Tuning a nanobody against RaiA

A glutamate in a loop near the N-terminus of RaiA, the ribosome-associated translation inhibitor from the Parcubacteria group, sits between the first two CDRs of our starting nanobody. Every structure and binding effect described here is predicted by computation, not measured.

The target: MNINIKATNIELTPQIKDYVNEKISCLDRYFNNIIEARVEIGVDSKHHQKGEIFFCEANIKVPGKILRIRKGAKKLLKAIDKTKDHGKVVLRRHKEKIQGRPSKENQKAEERMEEIENEE

The starting nanobody: QVQLQESGGGLVQAGGSLRLSCAASRSIFRSNAMNWYRQPPGMQRELVATIVRSGTTNYADSVKGRFTISRDRARNTVYLQMNSLKPEDTGVYYCNALRIGPNLDDYRHYWGQGTQVTVSS

Folding the sequences together gives this model.
Amino acid sequence: MNINIKATNIELTPQIKDYVNEKISCLDRYFNNIIEARVEIGVDSKHHQKGEIFFCEANIKVPGKILRIRKGAKKLLKAIDKTKDHGKVVLRRHKEKIQGRPSKENQKAEERMEEIENEE
Amino acid sequence: QVQLQESGGGLVQAGGSLRLSCAASRSIFRSNAMNWYRQPPGMQRELVATIVRSGTTNYADSVKGRFTISRDRARNTVYLQMNSLKPEDTGVYYCNALRIGPNLDDYRHYWGQGTQVTVSS
């Protein structure tokens, strides 16, 4: 997949760029047709209730949909890790939806999980 | 040793201007990013302006177009020019440096002591 990285309020060093590429490229294992990932990392200028000043936001383009993930953390690398880990969950759910039709119970569980993830 | 020292705060009328200075040690001046934060009365500290090592700048929406961050590499000093000041700009302004070591797990913030800015209406 193509990975585009933007840094906000931090310098995008080669080391940081390599880390983002390494973690986000792992998502190919969970979905075959990722077209691109637009990743923004950095320091948020707004108030942080939990002291999580670093963020990572990934907009993952797949056929017919853009999957948006945003995670904050006290450390930059942790924000990136959390975004990759959540991307795995979101991509796996999307793959299951397009490959098969879940039962009503499975569909309700997935909808409940999506509601929790969107409550940021 | 004092690693970051702010100066230039004070009392100013709304619509006025102030210039804050932050003197840094040479090693701290070369951080990944140099920042100005502010803490309004009774509120949490917020990021106001950033200048990264390459010279790119960024601003909080509330100050964009009114504040300018700059630096003097010869004096290891970062500035915040604050124009068209409003009462809501009142607070303690902190100079901050974000160092990221060659090991990406080594994140350090360095803080100055802060300088009070009070904007009267």

Numbering runs sequentially along each chain, without an antibody scheme. The glutamate is target E11, and CDR2 also meets its neighbors N9 and I10. CDR3 lies against a largely hydrophobic patch that includes target I16, F54, L76 and L77. Swapped residues always belong to the binder, and the residues they touch to the target. Each mutant is built on the running best and compared with it.

1. S54I + I100H + D105S + Y107G. Binder S54 hydrogen-bonds to target E11, Y107 rests on F54, L76 and L77, I100 grazes I16, and D105 grazes K75 and L77. The mutant is a far poorer predicted binder, with no reliable placement on the target. Removing a hydroxyl and an aromatic ring may undermine both ends of the interface.

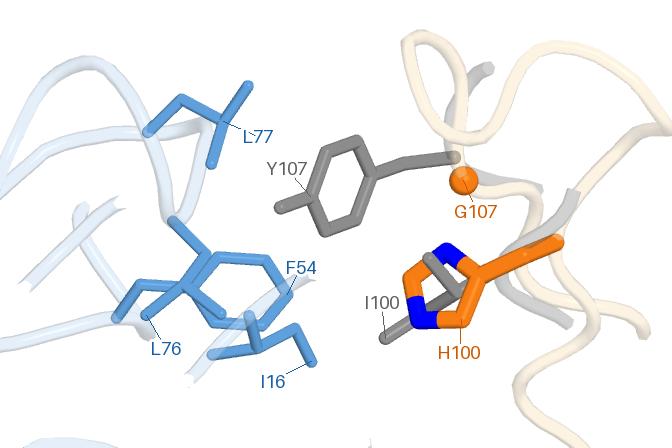
Y107G and I100H overlaid on the earlier pose by target I16, F54, L76 and L77, with old side chains gray, new ones orange and target residues blue. Only one of the repeated predictions is pictured each time, with dashes for its possible hydrogen bonds; the text follows the consensus of the predictions, so the two can differ.

2. V52T. This CDR2 valine sits against target I10 and E11. The modelled interaction is essentially unchanged, and the starting design stays. Threonine only brushes those residues, while binder L47 gains a backbone hydrogen bond with target S45. Its valine-like size probably makes it tolerable.

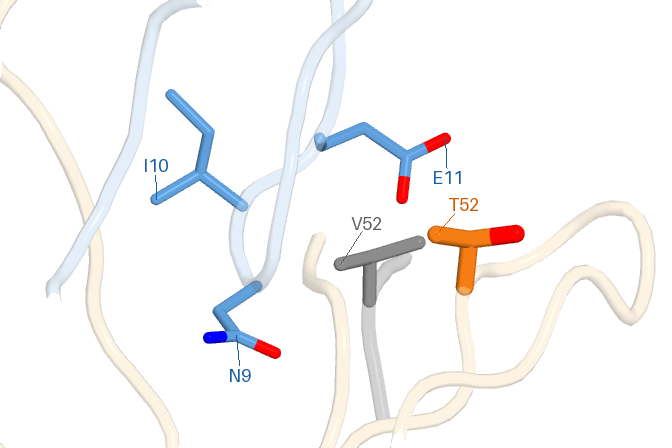
V52T beside target N9, I10 and E11.

3. V52R. The same valine, against I10 and E11, becomes arginine. The calculation strongly disfavors it and finds no dependable pose. Although E11 offers an opposite charge, the long side chain probably does not fit here.

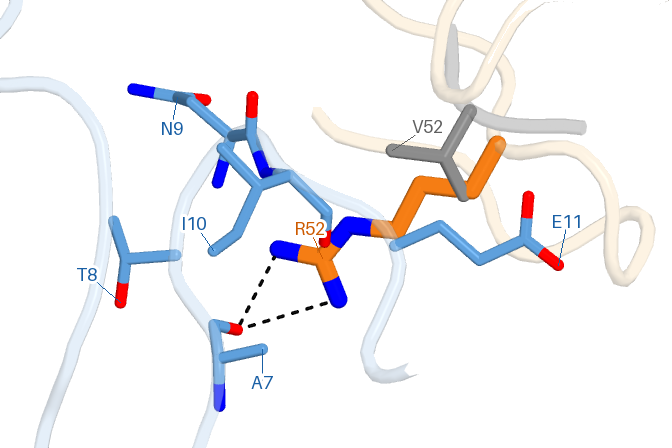
V52R with target residues A7 through E11.

4. Y107E. The CDR3 tyrosine lies on target F54, L76 and L77. The modelled interaction gets stronger, and this becomes the running best. Glutamate gives up L77 but keeps F54 and L76, adds K75 and hydrogen-bonds to the L76 backbone, while binder L104 picks up target Y19. The backbone bond likely helps, as may the nearby lysines, although no salt bridge appears.

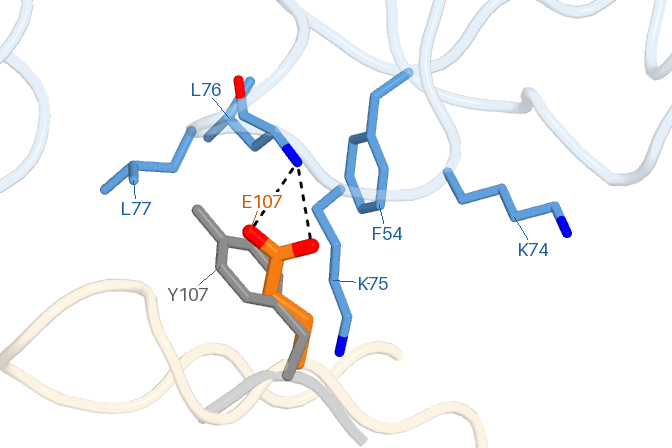
Y107E among target F54, K74, K75, L76 and L77.

5. G101P + D105A + R108E + H109R. In CDR3, G101 and R108 have no lasting target contact, D105 skims K75 and H109 leans on I53. This mutant is expected to be a stronger binder, and all four swaps join Y107E in the running best. A105 forms a backbone hydrogen bond to K75, R109 keeps I53, and binder I100 settles on target I10. P101 and E108 still make no lasting contact. Proline might steady the loop, but no single swap can take the credit.

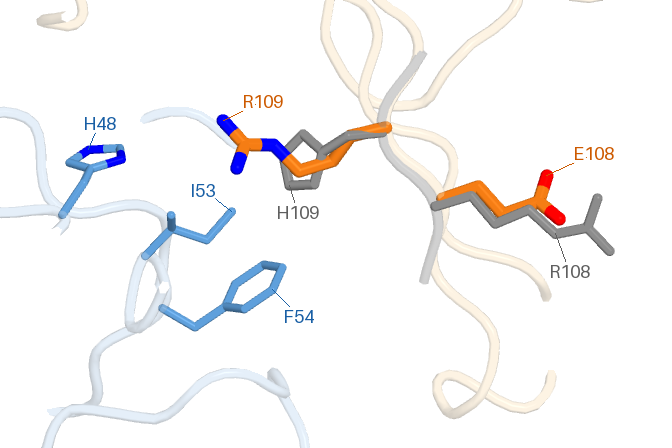
H109R and R108E near target H48, I53 and F54.

6. V52L + S54K + N58K + R109Y. V52 touches target I10 and E11, S54 hydrogen-bonds to E11, N58 to N9, and R109 rests on I53. The modelled interaction gets much weaker. L52 and Y109 keep their predecessors' partners, but K54 merely lies against E11 and K58 bonds to the A7 backbone instead. Binder T50 also loses its bond to N9, so a dismantled hydrogen-bond network is the likely cause.

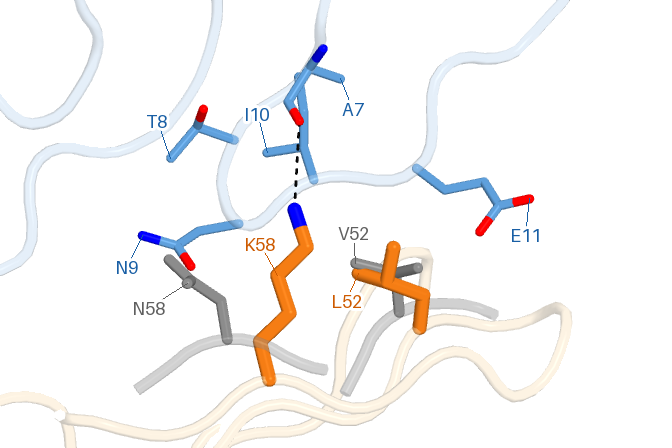
V52L and N58K alongside target A7 through E11.

7. L104F. This CDR3 leucine nestles among target Q15, I16, Y19 and L77. The result is a poorer predicted binder. Phenylalanine touches the same residues, so the contacts don't explain the drop; perhaps a rigid ring fits less comfortably.

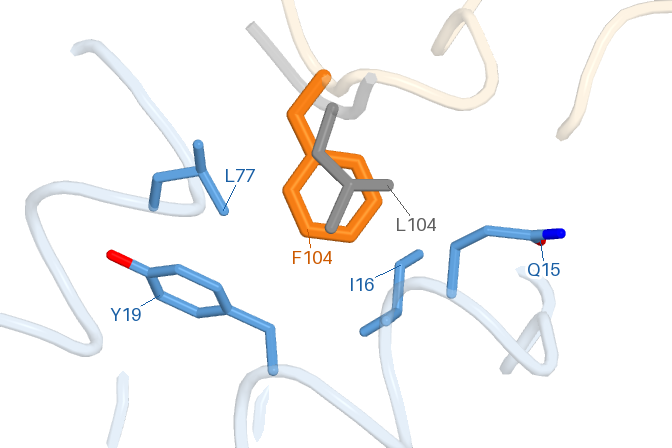
L104F with target Q15, I16, Y19 and L77.

8. R53Y + S54E + L98G + P102R. R53 lies against target E11, S54 hydrogen-bonds to it, L98 covers F54 and P102 grazes Q15. The combination is heavily disfavored by the calculation, and its placement is uncertain. A new acid beside E11 and the loss of leucine's hydrophobic contact are both plausible reasons.

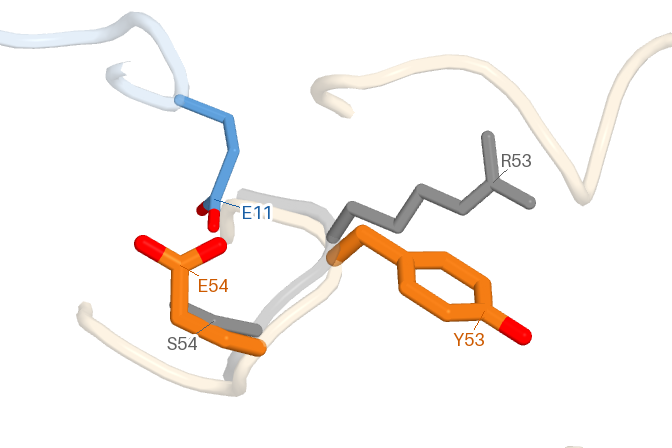
S54E and R53Y overlaid on the earlier pose at target E11.

9. S54N + N103D + E107P + R109E. S54 bonds to target E11, N103 brushes L77, E107 touches F54 and K75 and bonds to the L76 backbone, and R109 meets I53. A much weaker binder is expected. N54 scarcely reaches E11, D103 loses steady contact, P107 retains only F54, and E109 stays on I53. Salt bridges appear from binder R53 to E11 and binder D106 to K75, but apparently cannot offset the lost hydrogen bonds and packing.

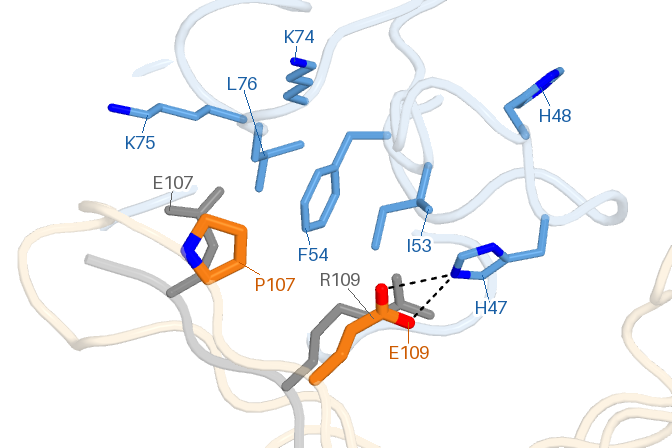
E107P and R109E near target H48, I53, F54, K75 and L76.

10. N32V + P102N + L104I + E107W. N32, in CDR1, lies on target I10 and E11 and bonds to the E11 backbone. P102 grazes Q15, L104 sits by I16 and Y19, and E107 bonds to L76. Predicted binding falls sharply, and no convincing pose emerges. Valine cannot reproduce asparagine's side-chain hydrogen bonding, and tryptophan may crowd position 107.

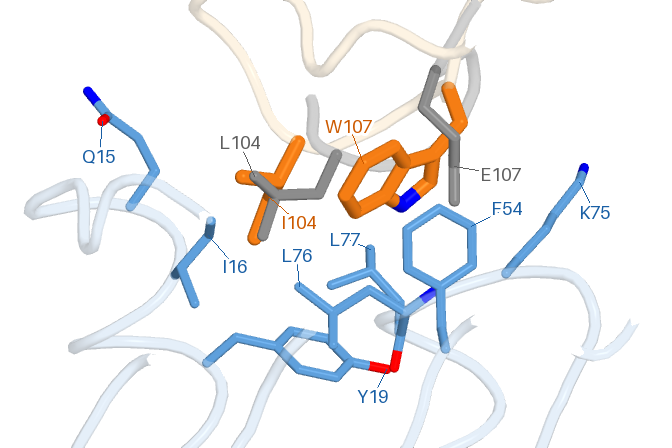
E107W and L104I with target Q15, I16, Y19, F54, K75, L76 and L77.

11. N32F. Only the asparagine bonded to the target's E11 backbone changes. The calculation disfavors this by a wide margin. F32 makes no lasting target contact, and gains elsewhere, binder L47 with S45 and binder I100 with F54, do not compensate. The small polar amide seems to be what this spot needs.

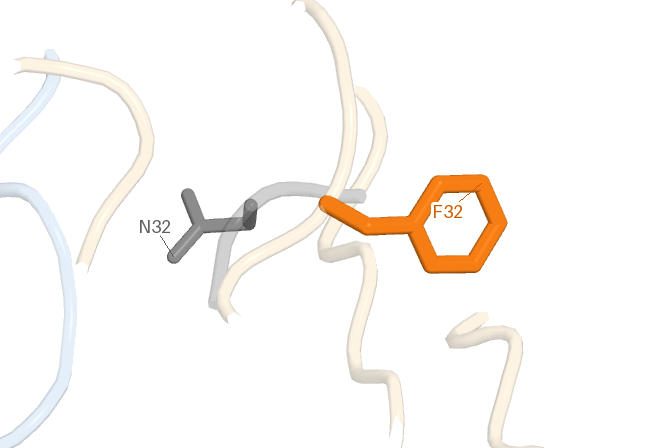
N32F, with the old binder overlaid on the new pose.

12. V52P + N103D + L104Y + R109M. V52 contacts target I10 and E11, N103 skims L77, L104 sits among Q15, I16, Y19 and L77, and R109 touches I53. This is a far poorer predicted binder, without a trustworthy pose. Proline may distort CDR2, and tyrosine may share phenylalanine's trouble at 104.

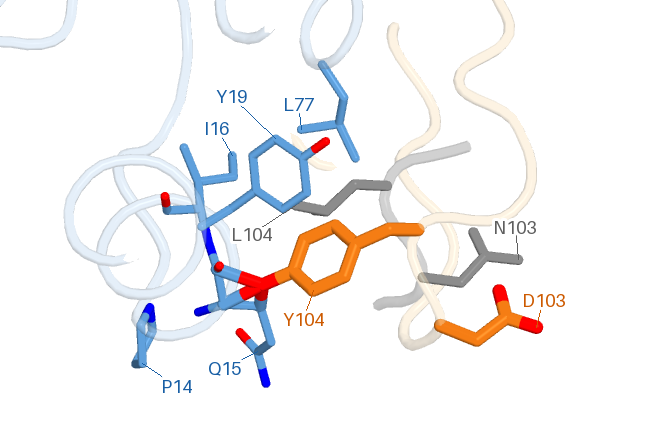
L104Y and N103D by target P14, Q15, I16, Y19 and L77.

13. A33G + V52P + L104V + E107Y. A33 brushes target N9, V52 meets I10 and E11, L104 contacts I16 and Y19, and E107 bonds to L76. The modelled interaction weakens greatly, and the pose is unresolved. Restoring tyrosine undoes an earlier gain, and valine may be too short at 104, though the swaps cannot be separated.

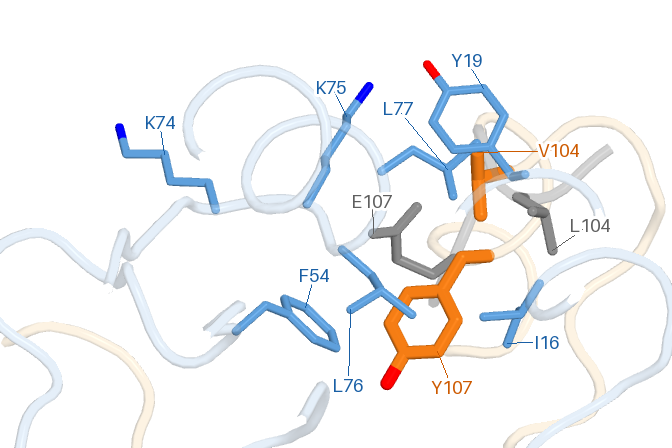
E107Y and L104V with target I16, Y19, F54, K75, L76 and L77.

14. N32R. Arginine replaces the asparagine that touches target I10 and bonds to the E11 backbone. The mutant is expected to bind far more weakly, and it finds no dependable placement. As at position 52, opposite charge seems a poor substitute for fit.

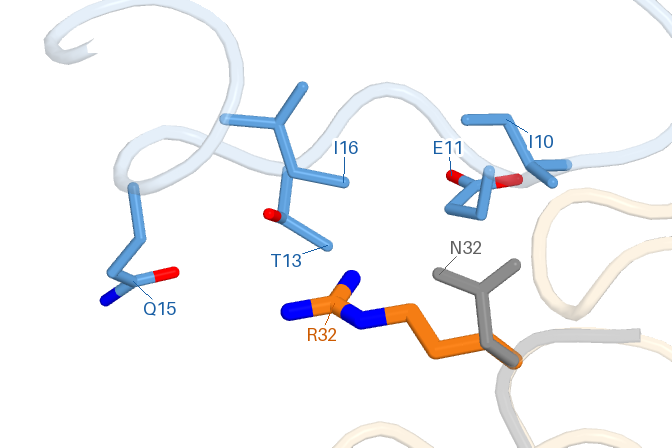
N32R overlaid on the earlier pose near target I10, E11, T13, Q15 and I16.

15. V52D + R53K + P102L + A105Y. V52 rests on target I10 and E11, R53 on E11, P102 grazes Q15, and the A105 backbone bonds to K75. The calculation comes down heavily against this set, leaving no clear pose. Aspartate between a hydrophobic residue and another acid is one suspect.

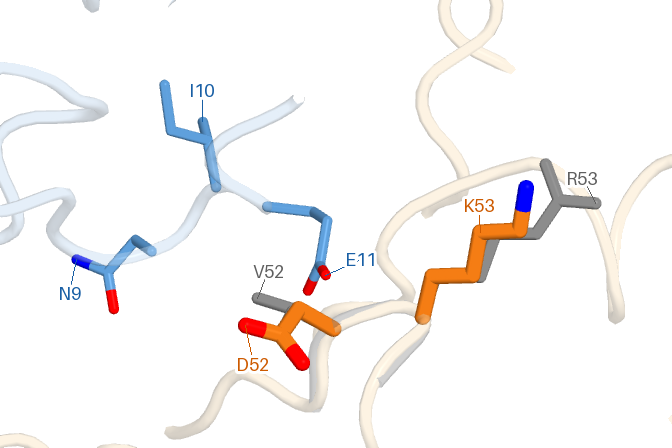
V52D and R53K overlaid on the earlier pose at target N9, I10 and E11.

16. N32D + S54N + A105D + R109H. N32 and S54 both hydrogen-bond to target E11, A105 bonds to K75, and R109 touches I53. The modelled interaction is much weaker. D32 loses steady contact and N54 only skims E11, while D105 forms a salt bridge with K75 and H109 keeps I53. Letting go of E11 probably outweighs the new charge pair.

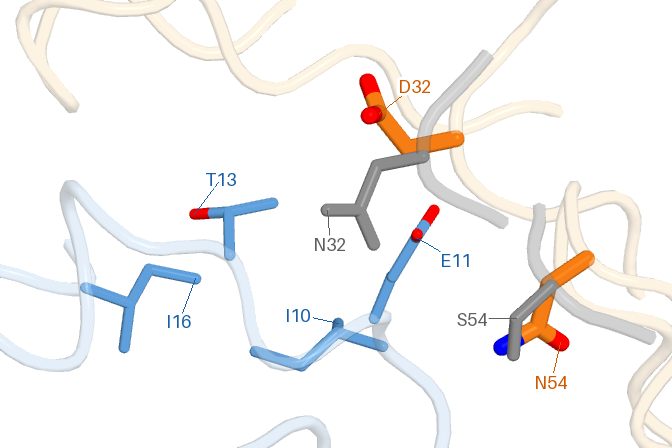
N32D and S54N near target I10, E11, T13 and I16.

17. V52E + L98F + I100V + L104Y. V52 lies on target I10 and E11, L98 on F54, I100 on I10, and L104 among Q15, I16, Y19 and L77. The outcome is a much poorer predicted binder, in a different pose. E52 bonds to S45 but approaches the like-charged D44, F98 spreads over I10, I16, F54 and L76, V100 moves to I16, and Y104 bonds to the backbone at Q15 and Y19. These new contacts apparently do not make up for the original arrangement.

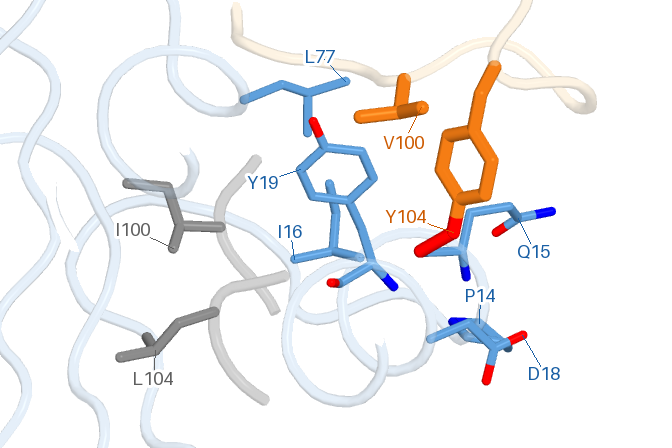
L104Y and I100V near target Q15, I16, Y19 and L77, with the old binder overlaid on the new pose.

The overall best is mutant 5, carrying G101P + D105A + Y107E + R108E + H109R. It is a far better predicted binder than the start, with a confidently modelled interface.

Its sequence: QVQLQESGGGLVQAGGSLRLSCAASRSIFRSNAMNWYRQPPGMQRELVATIVRSGTTNYADSVKGRFTISRDRARNTVYLQMNSLKPEDTGVYYCNALRIPPNLADEERYWGQGTQVTVSS

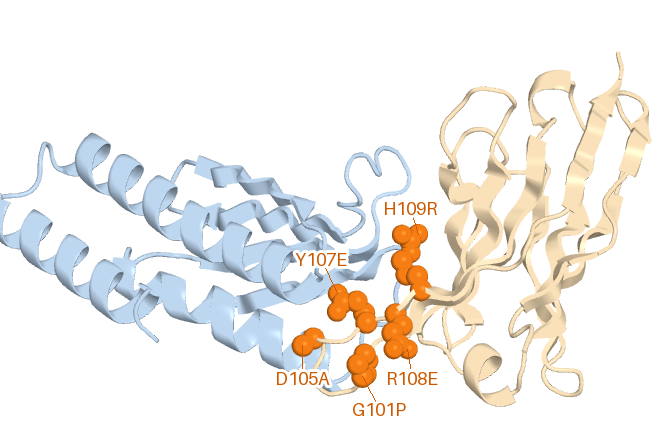
The final complex, with the target pale blue, the binder pale orange and side chains that differ from the start as orange spheres.

The predictions favor small polar side chains facing the target's N9 to E11 loop: binder N32 and S54 for E11, and T50 and N58 for N9. The evidence is firmest for N32, where single swaps were tested. Position 52 suits something compact, valine or threonine.

On the hydrophobic patch, the calculation prefers leucine to phenylalanine at binder 104, and glutamate to tyrosine at 107, where it can reach the target's L76 backbone. L98, I100, A105 and R109 complete the CDR3 interface, though none was tested alone. The predictions argue against bulky residues at 32, arginine at 32 or 52, and giving up hydrogen bonds to E11 for salt bridges.